# A helical minibinder on an OmpA-like domain

A methionine projected from a helix of the target, its flexible, nonpolar side chain lying beside the edge of a β-sheet. The target was an OmpA-like domain-containing protein from Pseudomonadota, and the binder a helical miniprotein of 64 residues. All structures and outcomes described here were computed, and none was measured.

Target sequence: MLPQKINFSADALFDFDKAALKPAGKAMLDELTRLLQGANYEVILAIGHTDRIGSAAYNQRLSVRRAEAVKKYLTEKGIPPNRVYADGKGKTQPLTKPSDCKSRQSRRLLIACLQPDRRVDIEVTGTK

Starting binder: MSAFLKEFKNFTEKQLRRFLKKNRKAFEEAIKKDLGVVSPKEVEQIVEQFFQILLVVHFFFRSS

Predicted starting complex, target first:
């Protein structure tokens, strides 16, 4: 069993600090669900992640709400509820390294640099 | 859509990557039209996102 991962940008899915899906985010999830109807998959896991800015507790809650919004949308579009799971990891699993985005830079440049960490990972697992 | 899905299922990974590369400009123009005012960087990011979706789902279309 080999999981495959899609890294959805949180900036594309949601407005700042929100868990409501934007039109572009819905379009991407629509295409995913449409294509998956013909695919041989077993389970989908939506895992929310944030960048390192802000408190761990706040980021954990935001990441969970975002993952749940993705799961809810996938289910509404036809993915069986018993095959979709949501979780959040807050800021604990960054993709950027500590050395990649120096805090000495402007706040705007730092936020832009940390963009890869702001994501919802969709892991698709199949039996074959 | 239906014709694409039939060909999509039968593509090798190399054929799919070649198709996406050949048609990248068409995807970019469709995104610009659908979303209106978006920067070139945003268009590029959205196209890459759609390509990742297609490549991942293709993995799970196993020939019987």
């Amino acid at each position: 069993m080999l999981p495959q991962k899609i890294n959805f940008s949180a900036d594309a899915l949601f407005d700042f600090d929100k868990a409501a899906l934007k039109p572009a985010g819905k379009a991407m999830l629509d295409e995913l669900t449409r294509l998956l109807q013909g695919a041989n998959y077993e389970v989908i896991l939506a895992i929310g992640h944030t960048d390192r800015i802000g408190s761990a507790a706040y980021n954990q809650r935001l990441s969970v709400r975002r993952a749940e919004a993705v799961k809810k949308y996938l289910t509404e579009k036809g993915i069986p509820p018993n095959r979709v799971y949501a979780d959040g990891k807050g800021k604990t699993q960054p993709l950027t390294k500590p050395s990649d985005c120096k805090s000495r830079q402007s706040r705007r440049l730092l936020i832009a640099c940390l963009q890869p960490d702001r994501r919802v990972d969709i892991e698709v697992t199949g039996t074959k | 859509m239906s014709a694409f899905l039939k060909e999509f299922k039968n593509f090798t990974e190399k054929q799919l990557r070649r198709f996406l590369k050949k048609n990248r400009k068409a995807f970019e123009e469709a995104i610009k039209k659908d979303l209106g005012v978006v920067s070139p960087k945003e268009v590029e990011q959205i196209v890459e996102q759609f390509f990742q979706i297609l490549l991942v789902v293709h993995f799970f279309f196993r020939s019987s």

That methionine was target M28, approached by I46, Q49, F50 and I53 of the binder's third helix. Along the same helix, Q49 and Q52 hydrogen-bonded to the backbone of the target's edge strand, V56 and V57 met more nonpolar side chains, and F60 and F61 reached a target loop. Each variant was compared with the parent sequence, meaning the best design up to that point.

## The two ends of the contact surface

With F60->L, binding was predicted to be comparable to that of the parent sequence. The phenylalanine had lain against target Q4, N40, V124, T125 and G126, with a backbone hydrogen bond to N40. Leucine reached only target A39 and V124, which suggested that a smaller nonpolar group could serve here. F60 was retained.

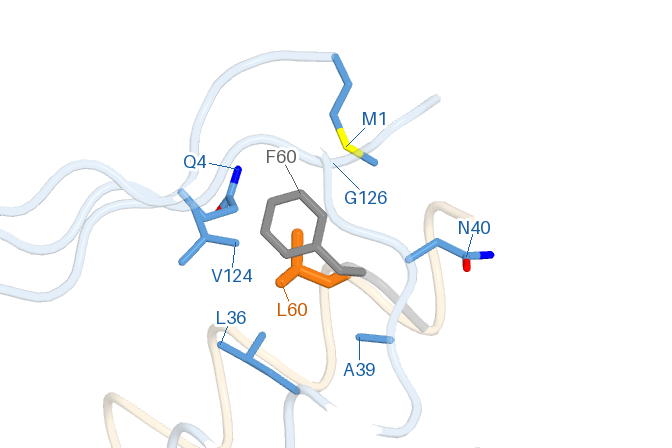
Binder F60->L near target Q4, A39, N40, V124 and G126, with the old side chain gray, the new one orange and target residues blue. Here and below, any dashes link polar atoms that lie close in one sampled model; only those that persist from model to model count as bonds in the text.

The variant Q49->E also gave predicted parity and was not kept. Glutamate still rested on target F8 and M28 and bonded to the backbone of S9, but lost the bond to N7, plausibly because a carboxylate cannot donate a hydrogen bond. Binder Q45 gained contact with target S9, while binder Q52 lost its bond to target K5 and binder L54 left target L35.

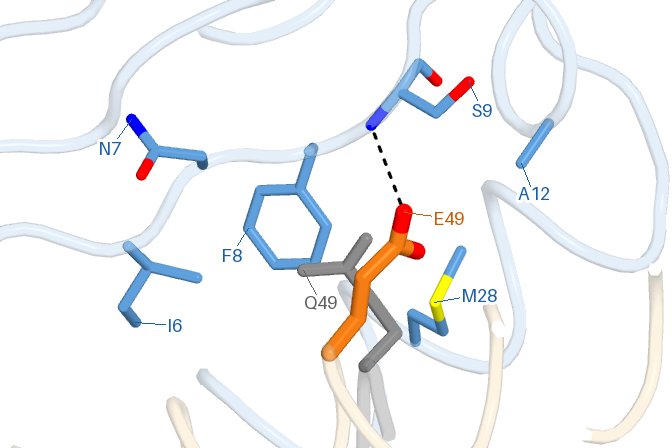
Binder Q49->E beside target N7, F8, S9 and M28.

Making F50->V + Q52->W + R62->V would probably have compromised binding. No reliable bound arrangement emerged. In the parent, F50 covered target M28 and E31, Q52 bonded to the backbone of target K5, and R62 had no lasting partner. Valine may have been too short or tryptophan too bulky, but their effects could not be separated.

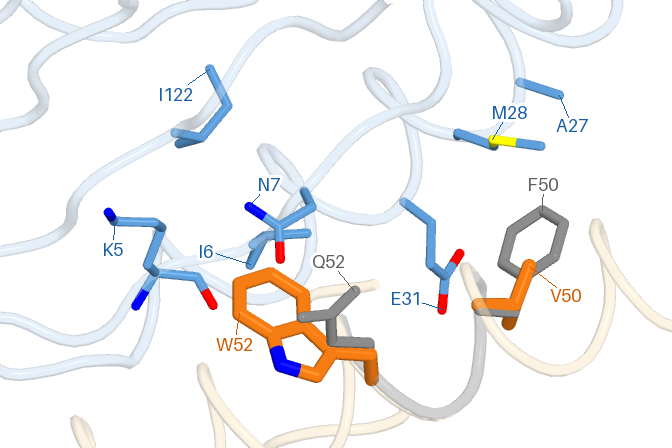
Binder Q52->W and F50->V, overlaid on the parent's pose, near target K5, I6, M28 and E31.

## The rim and the edge strand

Modeling L35->I in the binder's second helix appeared to leave binding unaffected. Both isomers touched target A24, so this small nonpolar contact seemed indifferent to where the side chain branched. The leucine stayed.

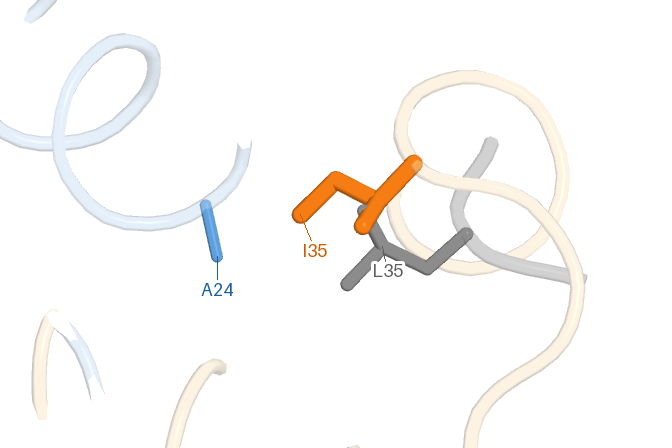
Binder L35->I next to target A24.

When the binder was modified by R62->H, its predicted affinity held steady. Neither residue made a persistent target contact from this terminal loop, consistent with the position contributing little. The parent was unchanged.

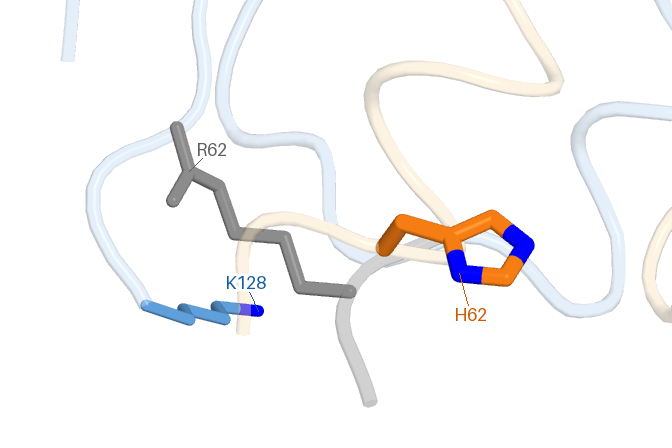
Binder R62->H with target K128.

The variant A3->D + Q49->M + S64->N came out ahead of the parent sequence in predicted binding. Q49 had bonded to the backbone of target N7 and S9 and leaned on F8 and M28, whereas methionine lay against target F8 and A12. Binder D3 made no lasting contact, and N64 only grazed target K128. Binder Q52 lost its bond to target K5, bonding to N7 instead, and binder L54 loosened from target L35.

A flexible nonpolar chain may have suited the surface at target F8 and A12, although no variant tested M49 alone. All three replacements were carried forward.

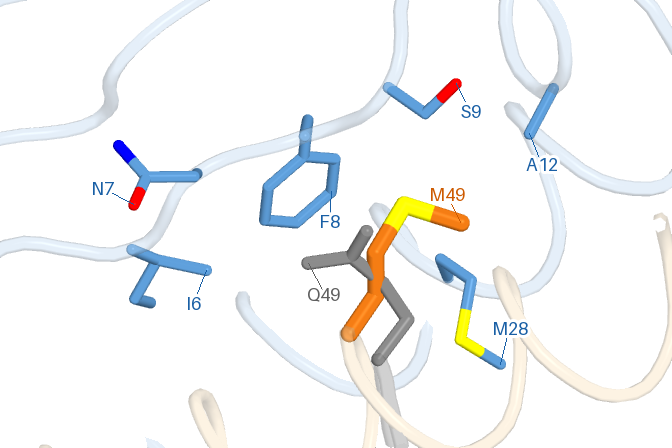
Binder Q49->M among target N7, F8, S9, A12 and M28.

## The third helix and its surroundings

With F59->P, binding was likely to be comparable, and the parent stood. Phenylalanine had touched target Q4, while proline touched target L2. Binder V56 and F60 also left Q4, but binder E13, L54 and L55 gained contacts with target L2, L35 and P3, respectively. Proline usually disrupts a helix, and may have been tolerated because it lay near the end of this one.

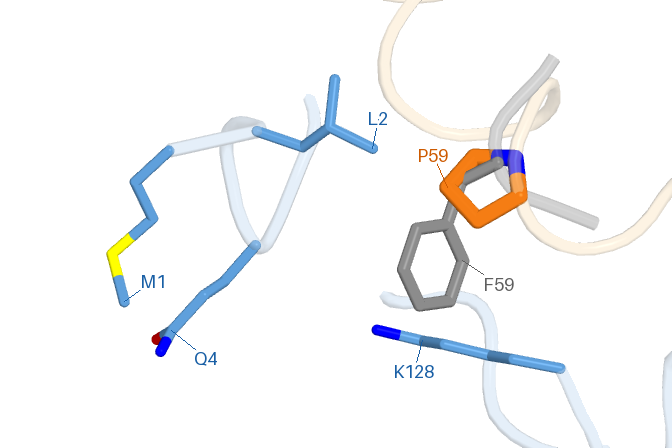
Binder F59->P near target M1, L2, Q4 and K128.

The variant Q45->E + Q52->I + F59->Y brought a predicted loss of affinity, and its position on the target was uncertain. Q45 had only brushed target S9, D11, A12 and Q115, and F59 had rested on target Q4. Isoleucine could not reproduce the bond from Q52 to the backbone of target N7, and glutamate may have been repelled by target D11. Either could have contributed.

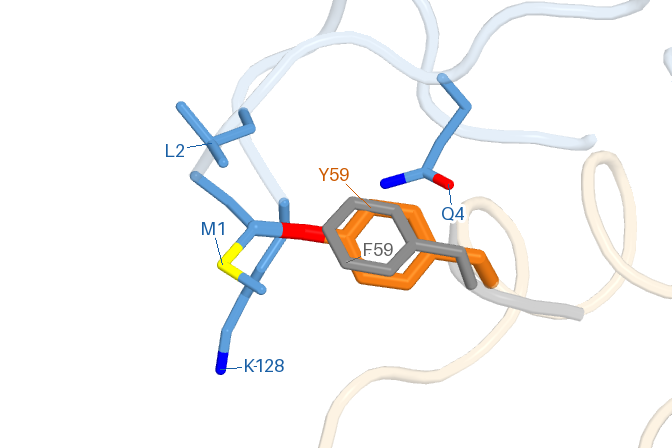
Binder F59->Y with target M1, L2, Q4 and K128.

Introducing K6->P would probably have left binding as it was. This position in the binder's first helix had no regular target contact before or after, so the result said little about the interface. The proline was not adopted.

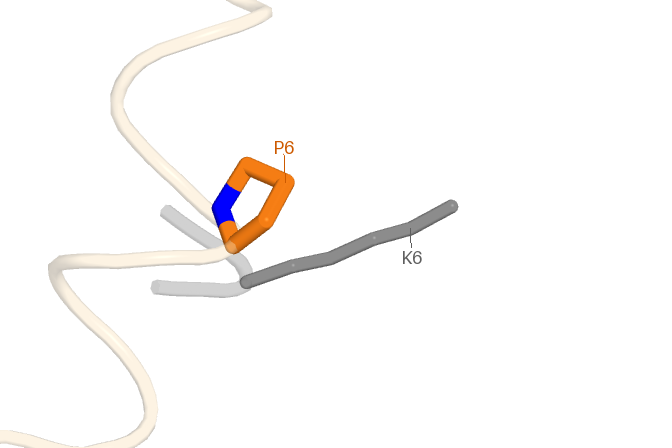
Binder K6->P, with no target residue close enough to be drawn.

Modeling Q52->V + V56->L + F59->Y appeared to impair binding severely, leaving no dependable pose. The polar group that reached the backbone of target N7 was again missing, and tyrosine added a hydroxyl to the ring that had met target Q4. V56 had fitted against target Q4, I6 and V124, where a longer leucine might have crowded the helix away. No single cause was isolated.

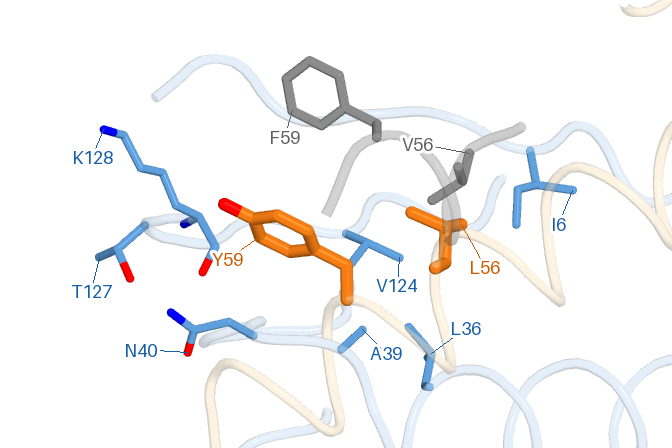
Binder V56->L and F59->Y, superimposed on the parent's pose, near target I6, V124 and K128.

When the binder carried Q45->E + V56->I + F60->R, its predicted affinity fell, and the complex could not be modeled with confidence. Q52 was intact this time. Arginine put a charge where F60 had covered target V124 and its neighbors, a more drastic change than the tolerated leucine. Extra bulk at position 56, or an acid near target D11, could also have mattered.

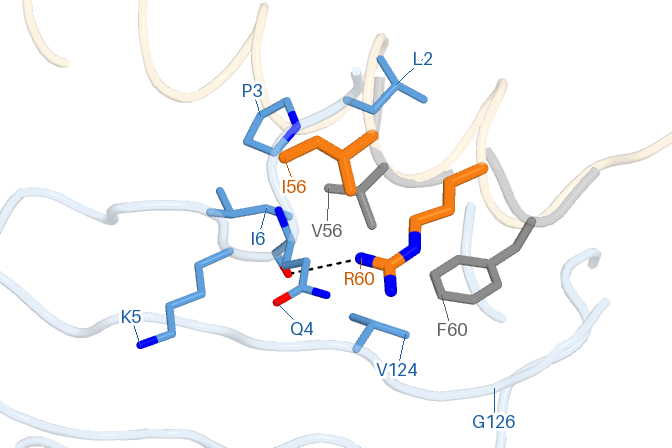
Binder F60->R and V56->I near target Q4, I6, V124 and G126.

The variant M1->Y + I53->F + F60->T finished far behind the parent sequence in predicted binding, without a trustworthy placement. Binder M1 had merely skimmed target E31, R34 and L35, but I53 had nestled among target I6, F8, M28 and L32. A rigid ring may have overfilled that hollow, while threonine offered little to cover target V124. These remained inferences about a combined change.

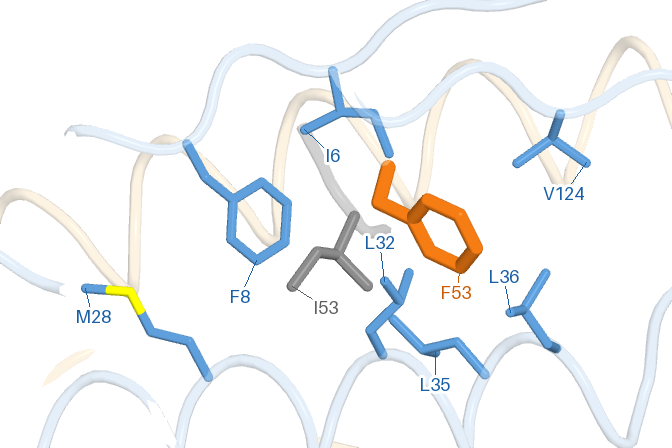
Binder I53->F among target I6, F8, M28 and L32.

With Q45->K + I46->V + F59->M, binding was expected to be similar, and none of the three was kept. Lysine just reached target Q115, and valine weakened the contact that I46 had made with target A24 and M28. Methionine kept target Q4 and added target M1. Binder F60 also met M1 and regained its backbone bond to target N40, and binder L54 settled on target L35. Small gains and losses may have canceled.

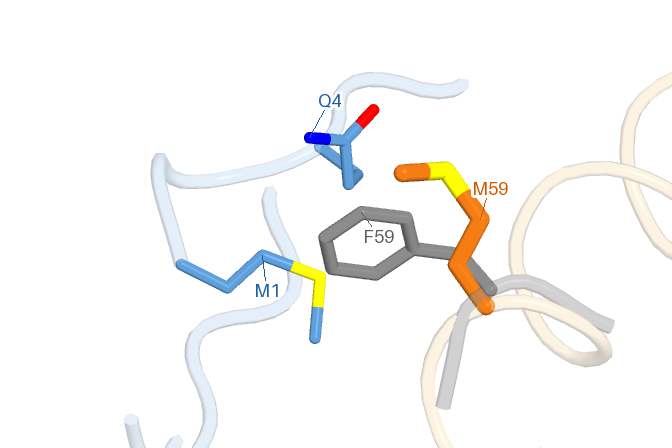
Binder F59->M beside target M1 and Q4.

The variant I46->E + Q52->E + V57->I produced a large predicted loss of affinity and no convincing bound structure. Shortening I46 had been tolerated, but glutamate brought charge to nonpolar target A24 and M28. At position 52, it removed the amide that had bonded to target N7, while isoleucine enlarged a residue already against target L35 and L36. The loss could not be assigned among them.

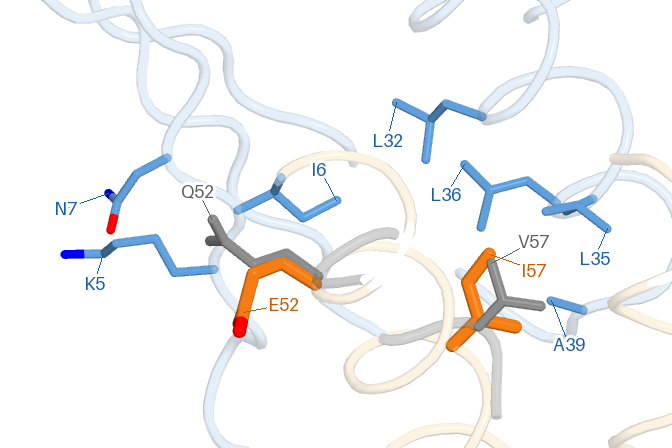
Binder Q52->E and V57->I, placed on the parent's pose, near target I6, N7, L35 and L36.

## The binder's first helix

Making L5->F would probably have left affinity unchanged. Leucine and phenylalanine both lay against target L35, and the larger ring brought no new partner. It was not kept.

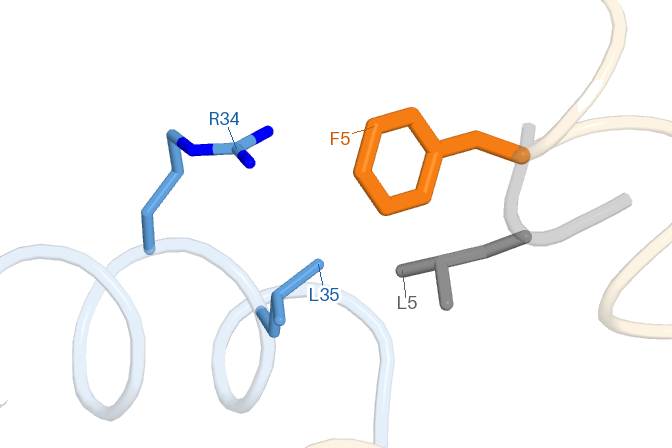
Binder L5->F near target R34 and L35.

Modeling L5->A appeared to enhance binding greatly. Alanine gave up the contact with target L35, while binder F60 gained contacts with target A39 and Y41. One reading was that either large residue at position 5 propped the binder slightly away, and that removing the bulk let the third helix settle toward the target loop. This variant became the parent sequence.

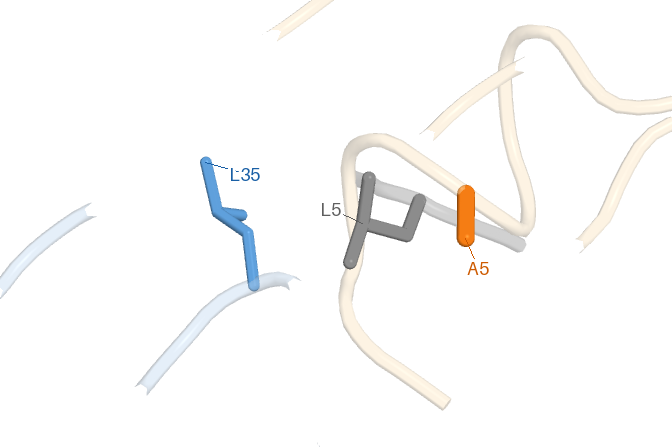
Binder L5->A beside target L35.

When the binder was modified by F8->I, its predicted affinity fell sharply. Neither side chain made a sustained target contact. Binder F59 picked up target M1 and binder F60 lost target A39, shifts too modest to explain the drop. The ring may have supported the binder's own fold, and it was retained.

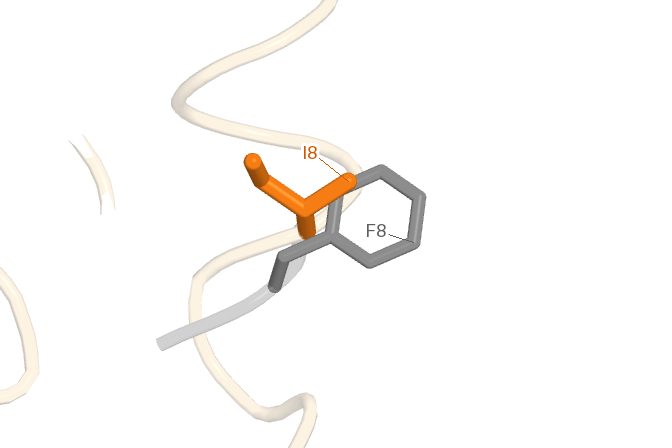
Binder F8->I, with no target residue near enough to appear.

## The face toward the target helix

The variant F50->M + Q52->T + L54->F came out far behind the parent sequence in predicted binding. F50 had covered target M28 and E31, whereas methionine scarcely reached M28. Threonine kept the contact with target I6 but lost the backbone bond to N7. F54 pressed more fully on target L35 and binder M49 gained target M28, yet binder F60 lost target A39 and Y41. As with position 5, bulk against target L35 may have unseated F60, although the other two replacements offered equally plausible causes.

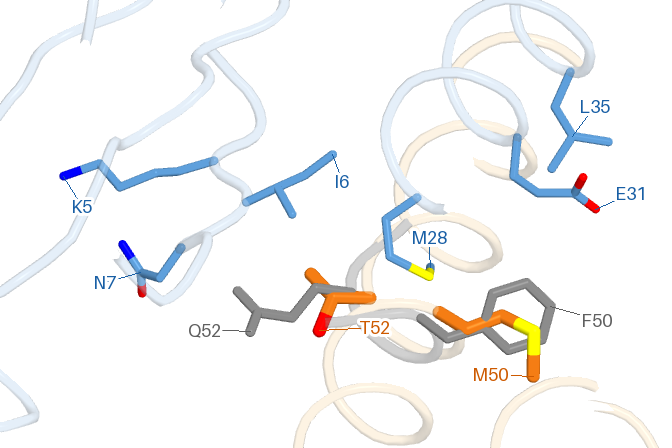
Binder Q52->T and F50->M near target I6, N7, M28 and E31.

## The complex as a whole

The best design carried A3->D + L5->A + Q49->M + S64->N. It was predicted to bind far better than the starting binder, and its interface was modeled with confidence.

Final binder: MSDFAKEFKNFTEKQLRRFLKKNRKAFEEAIKKDLGVVSPKEVEQIVEMFFQILLVVHFFFRSN

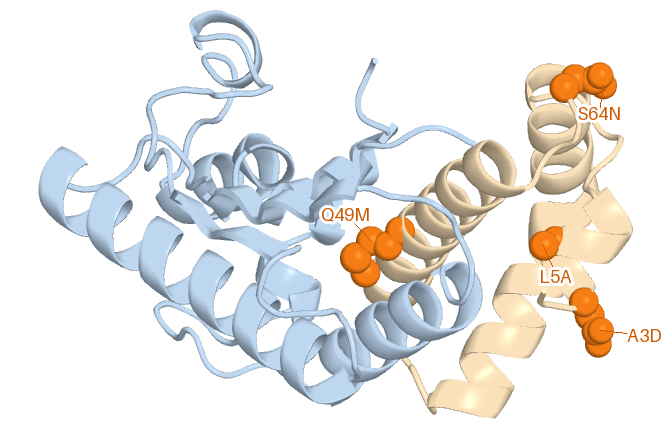
The whole final complex, with the target pale blue, the binder pale orange and side chains that differ from the start as orange spheres.

The predictions favored a closely fitted nonpolar face on the binder's third helix. I53 sat among target I6, F8, M28 and L32, while I46 and F50 covered M28, V56 met I6 and V124, and V57 met L35 and L36. Methionine at binder position 49 lay over target F8 and A12. Position 60 appeared to need a sizable nonpolar group, with phenylalanine reaching target A39, Y41 and V124, and binder F61 adjoining it on the loop.

Binder Q52 supplied a hydrogen bond to the target's edge strand. Every variant that replaced it fared worse, though always with other replacements present. Away from the central face, the predictions favored a small residue at binder position 5 and the aromatic ring at position 8. Binder positions 6, 35, 59 and 62 each tolerated some change.

The choices to avoid, on evidence mostly from combined replacements, were extra bulk at binder positions 53, 56 and 57, charge at 46 or 60, and loss of the ring at 50 or the amide at 52.